Substitutions in a minibinder against a NO VEIN C-terminal domain protein

The target is a Bacteroidota protein containing a NO VEIN C-terminal domain, and the sequence here may be just one domain of it. Its site combines a partly hydrophobic helical surface with polar, charged strands and loops. All structures and binding effects here are calculated estimates, still to be confirmed by experiment.

Target: MEQDKTPQNINDLVSEIGERMILFKLYSTIYKKEYLEIFKNYSESGYDIGIRNTKNNSKVKIEVKTRQHLVTTTAERSKNTCHFTLTENEWKCADFLIGYWIDYNDFFIVPTSKLTKTSSGKKTLYKLVFSRLKKKSMDANIYSESCTPFLNDWATILKFVDTDSLKNDSH

Starting 64-residue binder: TLEELLQILKDNEGKLTPEQVWDIVKQMLRKIREEQKKHGVTPEQQDRMQDAEDEREFRRRRRR

Structure prediction before any mutation:
């Protein structure tokens, strides 16, 4: 069949695959914590996945970004500049960004409060900017210190979801 | 096919080991790279397209 997939359809598929992998990781992270409920957000803007704490009705909101290659600039010598970007609405609505470099199975779990504000024309954007310093092996990368605290740090989500709801109304 | 592999992930949510899930994802990535070659588009170009759409915000609201 000559049915071609357009580039946009491929991007949509990569995003869905990444979201499914992240859902699996979140289910594994909250294993045996029956008071935590993971749900996909279909009705609100600004985030993709939520985790509801049924003991106190608080909710953690997560925006997902999945990318295959991630390098956005040509390295002059040995640097590969990488970034994940949220719009201002996503930054306001989500508590976490989970950036997924799917080709390397690397996850960057970032509180949105830790993202760097930037301006692009008339828009405000929030970014995690980092470098891949070295490809260590076929399936491994070495990253700059700006992102290593967030690399595969699933435990930080547990701390946030288990915290008393008193702080979830702060800016 | 890609659709069949994605359906396997959907149907077996919570029943697969991390290794099994990653093996399925790797298979899907290989097929995606084949489709990208057919279109003459690299993963870098596709990521740039997605970044531009994310910055416009409109595309993100339609991804559900």
């Amino acid at each position: 069949m000559e049915q071609d997939k357009t580039p946009q359809n491929i991007n949509d598929l990569v995003s869905e695959i990444g979201e499914r992998m992240i859902l699996f990781k979140l289910y594994s992270t909250i294993y045996k914590k029956e008071y935590l409920e993971i749900f996909k957000n279909y009705s609100e803007s600004g985030y993709d996945i939520g985790i509801r704490n049924t003991k106190n009705n608080s909710k953690v909101k997560i925006e997902v970004k999945t990318r295959q290659h991630l390098v956005t600039t040509t390295a002059e010598r040995s640097k590969n500049t990488c970034h994940f970007t949220l719009t201002e609405n996503e930054w306001k609505c989500a508590d976490f960004l989970i950036g997924y470099w799917i080709d390397y199975n690397d996850f960057f779990i970032v509180p949105t409060s830790k993202l760097t504000k930037t301006s692009s024309g008339k828009k405000t954007l929030y970014k995690l900017v980092f470098s891949r310093l070295k490809k260590k092996s076929m399936d491994a990368n070495i990253y700059s210190e700006s992102c290593t605290p967030f690399l595969n740090d699933w435990a930080t989500i547990l701390k946030f979801v288990d915290t008393d709801s008193l702080k979830n109304d702060s800016h | 096919t890609l659709e069949e592999l994605l359906q396997i992930l959907k149907d077996n949510e919570g029943k697969l080991t991390p290794e099994q899930v990653w093996d399925i994802v790797k298979q899907m990535l290989r097929k995606i790279r084949e489709e990208q070659k057919k279109h003459g588009v690299t993963p870098e170009q596709q990521d740039r397209m997605q970044d531009a759409e994310d910055e416009r915000e409109f595309r993100r609201r339609r991804r559900r």

Each mutant is built on the running best and compared with it, and its substitutions are kept only where stated. Substituted positions always belong to the binder.

1. The first mutant has I to S at position 32 and E to H at position 53. I32, in helix 2, packs against target V14, while E53, in helix 3, grazes Q8. The pair is predicted to be severely damaging, and no reliable pose emerges. Swapping a hydrophobic contact for a small polar side chain is a plausible cause, though the two effects cannot be separated.

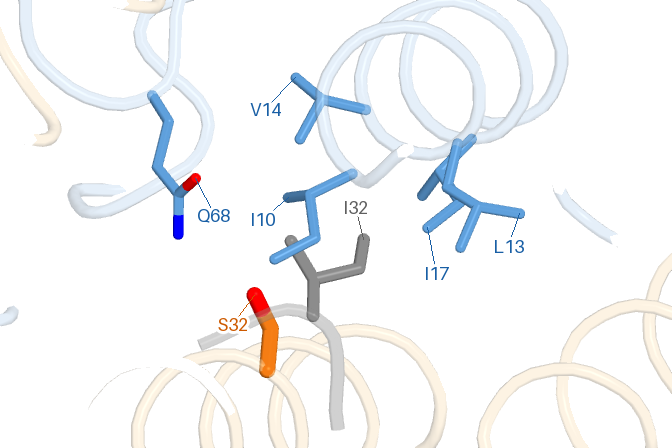
I to S at position 32 near target I10, L13, V14 and I17, with the old side chain gray, the new one orange and target residues blue. In every panel, a dashed line is a polar contact in that particular model; the discussion ignores those that don't recur across predictions.

2. Next come H to D at position 39 and M to Q at position 49. H39, in helix 2, rests on target K5 and hydrogen-bonds to its backbone, and M49, in helix 3, lies against P7. Computed binding goes down. D39 finds no stable partner, Q49 only brushes target N11, and binder I32 loses target V14. Either substitution could be loosening the hold on the target's N-terminal region.

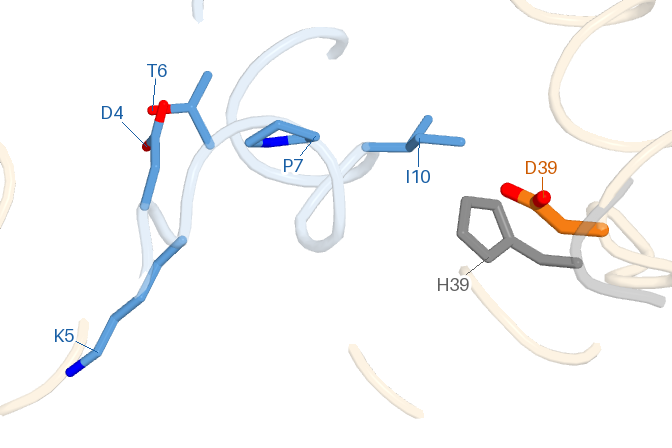
H to D at position 39, with target D4, K5, T6, P7 and I10.

3. This mutant combines E to P at position 44 with R to F at position 64. E44, early in helix 3, packs and hydrogen-bonds with target H69, and the terminal R64 skims N41, Y42, E44 and Y47 of the target. It is expected to be a weaker binder, with no dependable pose. Proline cannot make that side-chain hydrogen bond, which may contribute.

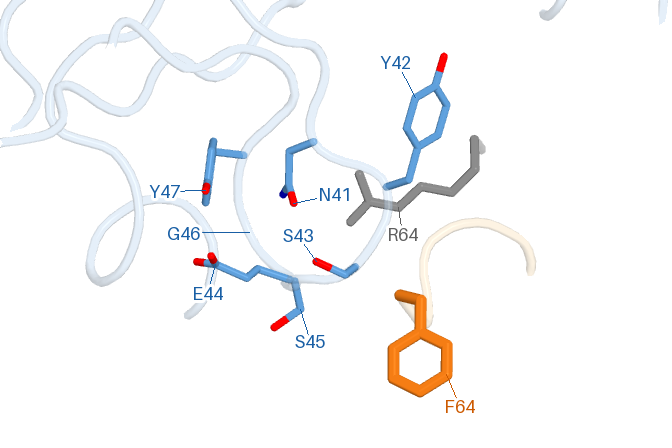
R to F at position 64, overlaid on the earlier pose, with target N41 through Y47.

4. Here the substitutions are L to A at position 6, in helix 1 against target E16, and H to F at position 39, the contact to K5. They are predicted to be deleterious, and the binder cannot be placed confidently. Alanine offers less packing surface and phenylalanine lacks histidine's hydrogen-bonding nitrogens, so either could be responsible.

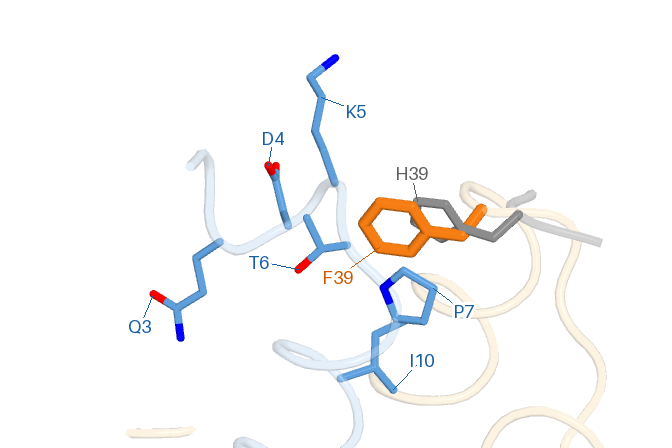
H to F at position 39, with target Q3 through P7 and I10.

5. E to T at position 35 replaces a helix 2 residue in marginal contact with target K5 and I10. It is predicted to be advantageous, and T35 joins the running best. The threonine has no lasting target contact, and binder E13 loses its packing on target Y27, so the contacts do not explain the gain.

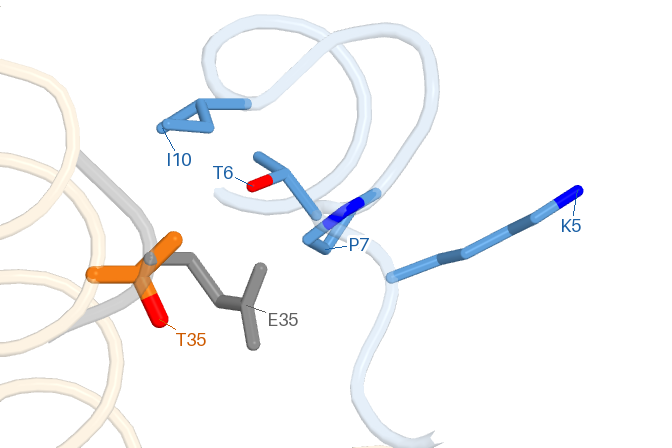
E to T at position 35, with target K5, T6, P7 and I10.

6. M to L at position 49 comes with E to R at position 57, in the C-terminal tail. In the running best, M49 only grazes target N11, and E57 grazes T87. The combination is predicted to be neutral and is not kept. L49 lightly touches target P7 and N11 and R57 has no regular partner, so little changes at the interface.

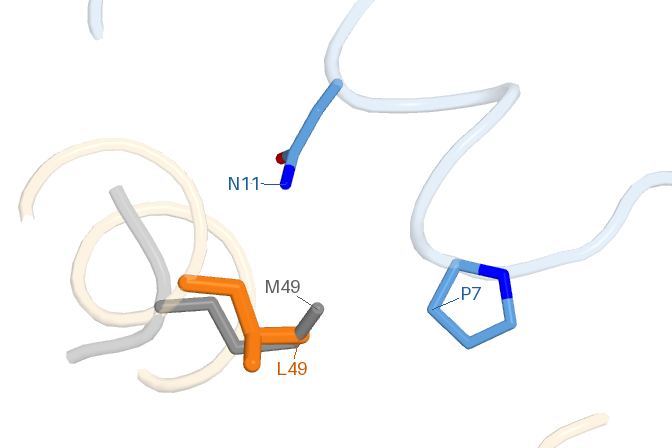
M to L at position 49, with target P7 and N11.

7. M to L at position 49 is now paired with A to K at position 52, also in helix 3. M49 brushes target N11, and A52 has no consistent contact. Computed binding goes up, and both enter the running best. L49 packs on target P7 and Q8, while K52 stays unengaged. Binder V41, Q46 and R60 gain packing on target P7, N11 and Q8 respectively, although binder P18 and D54 lose some. A closer fit around P7 may explain the gain, but neither substitution can be credited alone.

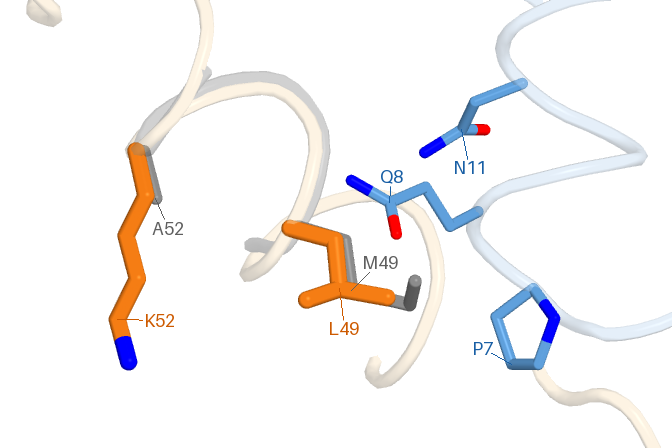
M to L at position 49 and A to K at position 52, with target P7, Q8 and N11.

8. Two helix 3 residues change: Q to N at position 46 and D to E at position 51. Q46 packs on target P7 and N11 and hydrogen-bonds to N11 and Q68, while D51 forms a salt bridge with R67. This is predicted to diminish binding sharply. E51 keeps the bridge and adds target H83, but N46 makes only glancing contacts, which suggests that the shorter amide falls short of its partners.

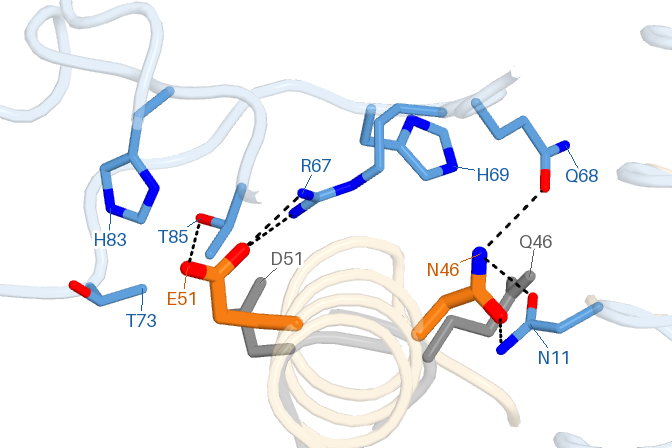
Q to N at position 46 and D to E at position 51, with target N11, R67, Q68, H69 and H83.

9. In helix 2, V to A at position 21 accompanies R to K at position 33. V21 sits against target M21 and F24, and R33 pairs with D103. The mutant is expected to be a stronger binder and becomes the running best. Both new residues keep those contacts, and binder E13 gains a salt bridge to target K40. The smaller side chain at 21 may let the helix settle closer, though neither substitution is tested alone.

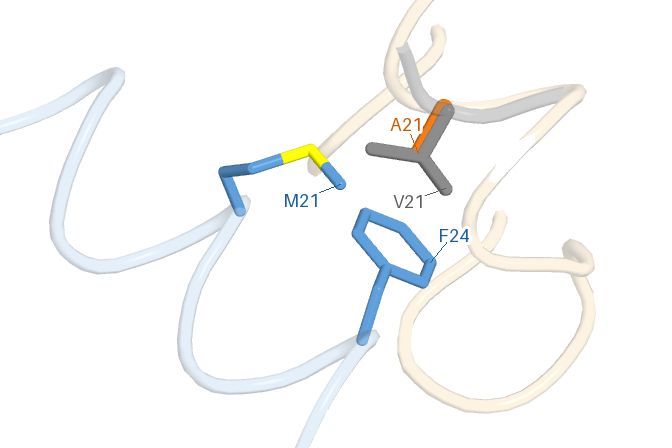
V to A at position 21, with target M21 and F24.

10. E to R at position 57 is made by itself, where the glutamate now has no stable target contact. It is predicted to be strongly deleterious. R57 packs on target S15 and forms a salt bridge with E19, but binder Q46 loses its P7 packing and a hydrogen bond to N11, and binder L49 leaves Q8. In this background, unlike in mutant 6, the arginine may gain partners at the expense of helix 3.

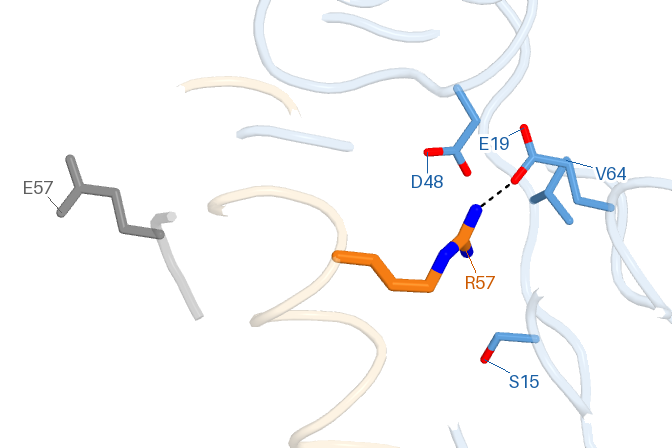
E to R at position 57, with the old binder overlaid on the new pose, near target S15, E19, D48 and V64.

11. E to R at the unengaged position 57 is combined with R to Q at position 64, which skims target R20 and Y42. Computed binding goes down steeply. R57 pairs with target D48 and Q64 packs on Y42, but the pose moves and binder Q46 and L49 lose the same contacts as in mutant 10. The new tail contacts apparently cannot make up for those losses.

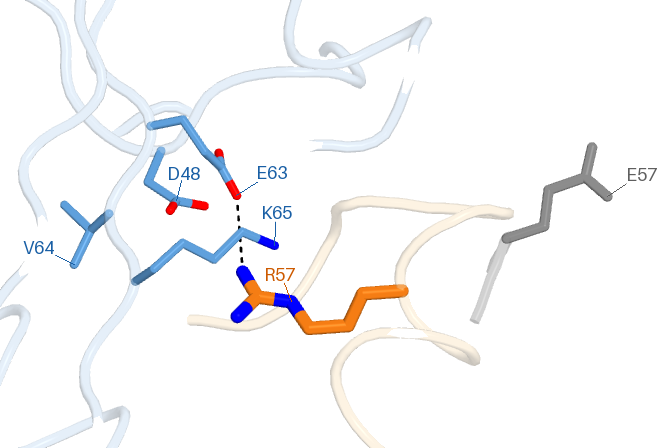
E to R at position 57, with the old binder overlaid on the new pose, near target D48, E63, V64 and K65.

12. The next pair is L to V at position 16 and E to L at position 55. L16, in the loop before helix 2, touches target F24, while E55, in helix 3, packs on L125 and makes a backbone hydrogen bond with K123. Together they are predicted to be highly damaging. Both packing contacts survive, but the hydrogen bond goes, as does binder E13's bridge to target K40. Those polar losses may outweigh new packing on target R20 and Y27.

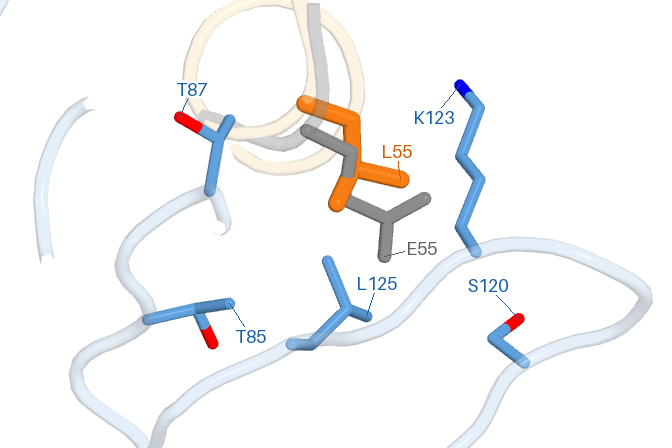
E to L at position 55, with target T85, T87, S120, K123 and L125.

13. E to A at position 53 trims a side chain with no persistent target contact. The prediction is for a weaker binder. A53 is also unengaged, yet binder E55 loses its bond to target K123 and binder R59 loses its bridges to D48 and E63. The effect looks indirect, perhaps acting through the position of the tail.

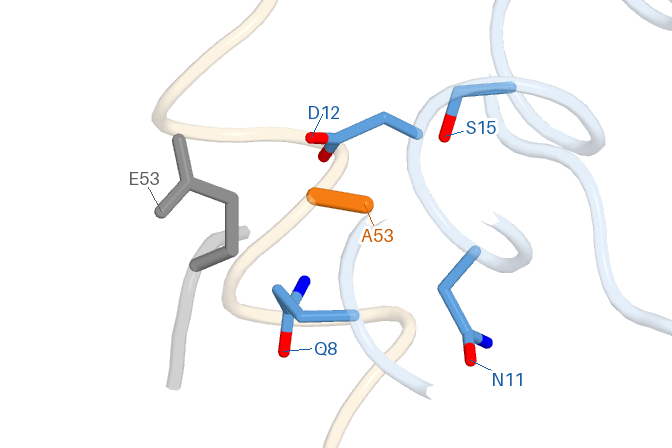
E to A at position 53, with the old binder overlaid on the new pose, near target Q8, N11, D12 and S15.

14. D to E at position 51 lengthens the acid that pairs with target R67. It is predicted to be tolerated, with no clear gain, and is not kept. E51 retains R67, adds a bridge to target K127 and hydrogen-bonds to H83 and T85. Either acid seems adequate, and the extra contacts bring no computed benefit.

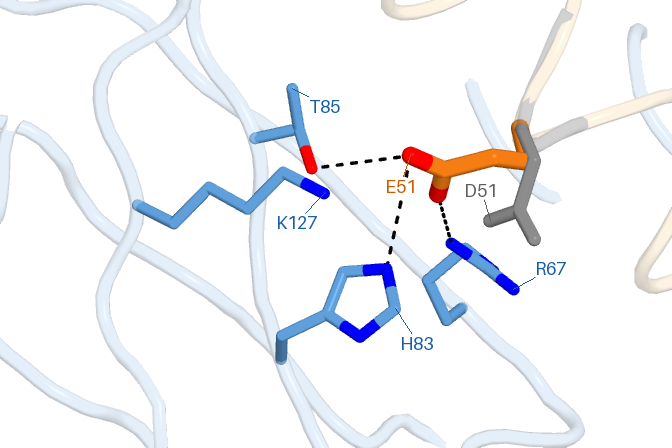
D to E at position 51, with target R67, H83, T85 and K127.

15. Q to N at position 46 shortens a residue that here packs on target P7, N11 and H69 and hydrogen-bonds to N11. This is predicted to diminish binding. N46 only brushes target N11 and Q68, so glutamine's extra methylene probably supplies the necessary reach. Taken with mutant 14, this points to position 46 as the main liability in mutant 8.

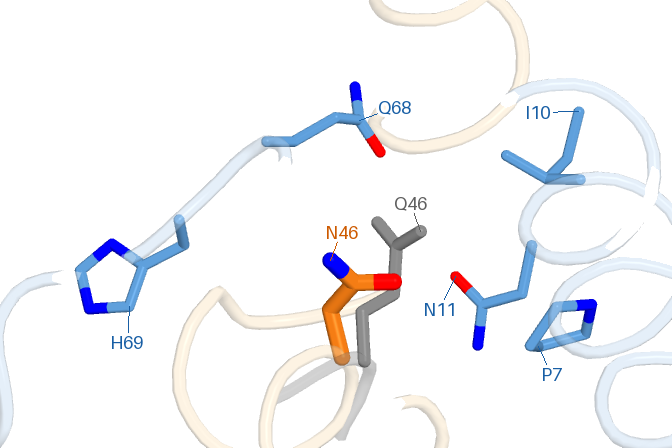
Q to N at position 46, with target P7, I10, N11, Q68 and H69.

16. E to A at position 53 and E to R at position 57 replace two glutamates that lack stable target contacts. Computed binding goes down. A53 packs on target N11, and R57 reaches E19, D48 and the V64 backbone. However, the binder shifts, its Q46 loses target P7 and a hydrogen bond to N11, and its D54 loses K65. New contacts again seem to displace more useful ones.

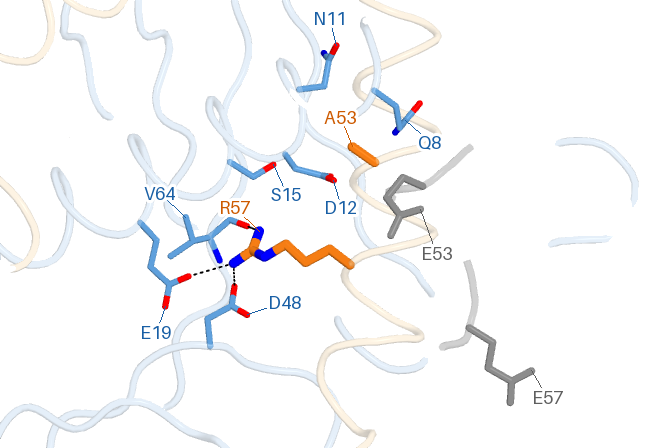
E to A at position 53 and E to R at position 57, with the old binder overlaid on the new pose, near target N11, E19, D48 and V64.

The best design overall is mutant 9, carrying A21, K33, T35, L49 and K52. It has a confidently modelled interface and is expected to bind much more strongly than the start.

Final sequence: TLEELLQILKDNEGKLTPEQAWDIVKQMLRKIKETQKKHGVTPEQQDRLQDKEDEREFRRRRRR

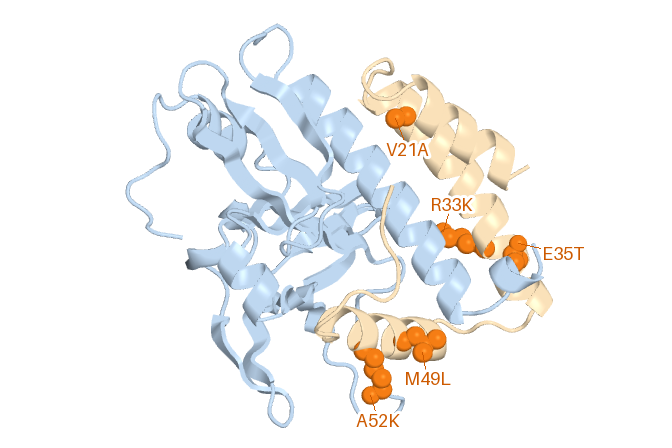
The final complex, with the target pale blue, the binder pale orange and the side chains that differ from the start as orange spheres.

The predictions favor a hydrophobic helix 2 face, with binder A21, W22, V25, M28, L29 and I32 covering target L13, I17, M21, F24 and I102, and a positive residue at 33 beside target D103. In helix 3 they favor glutamine at 46, spanning target P7, N11 and H69, with leucine at 49 against P7 and Q8. Binder acids at 47, 51 and 54 complement target R67 and K65, with either D or E serving at 51, while binder R59 meets target D48, E63 and E90. Many of these positions are never varied, so their roles rest on modelled contacts alone.

The predictions disfavor shortening Q46, trimming E53 to alanine and, in the final background, arginine at 57. Replacing L6, L16, I32, H39, E44, E55 or R64 also deserves caution, though that evidence comes only from double mutants. Above all, they favor preserving helix 3's fit around target P7 and N11 over adding salt bridges from the tail.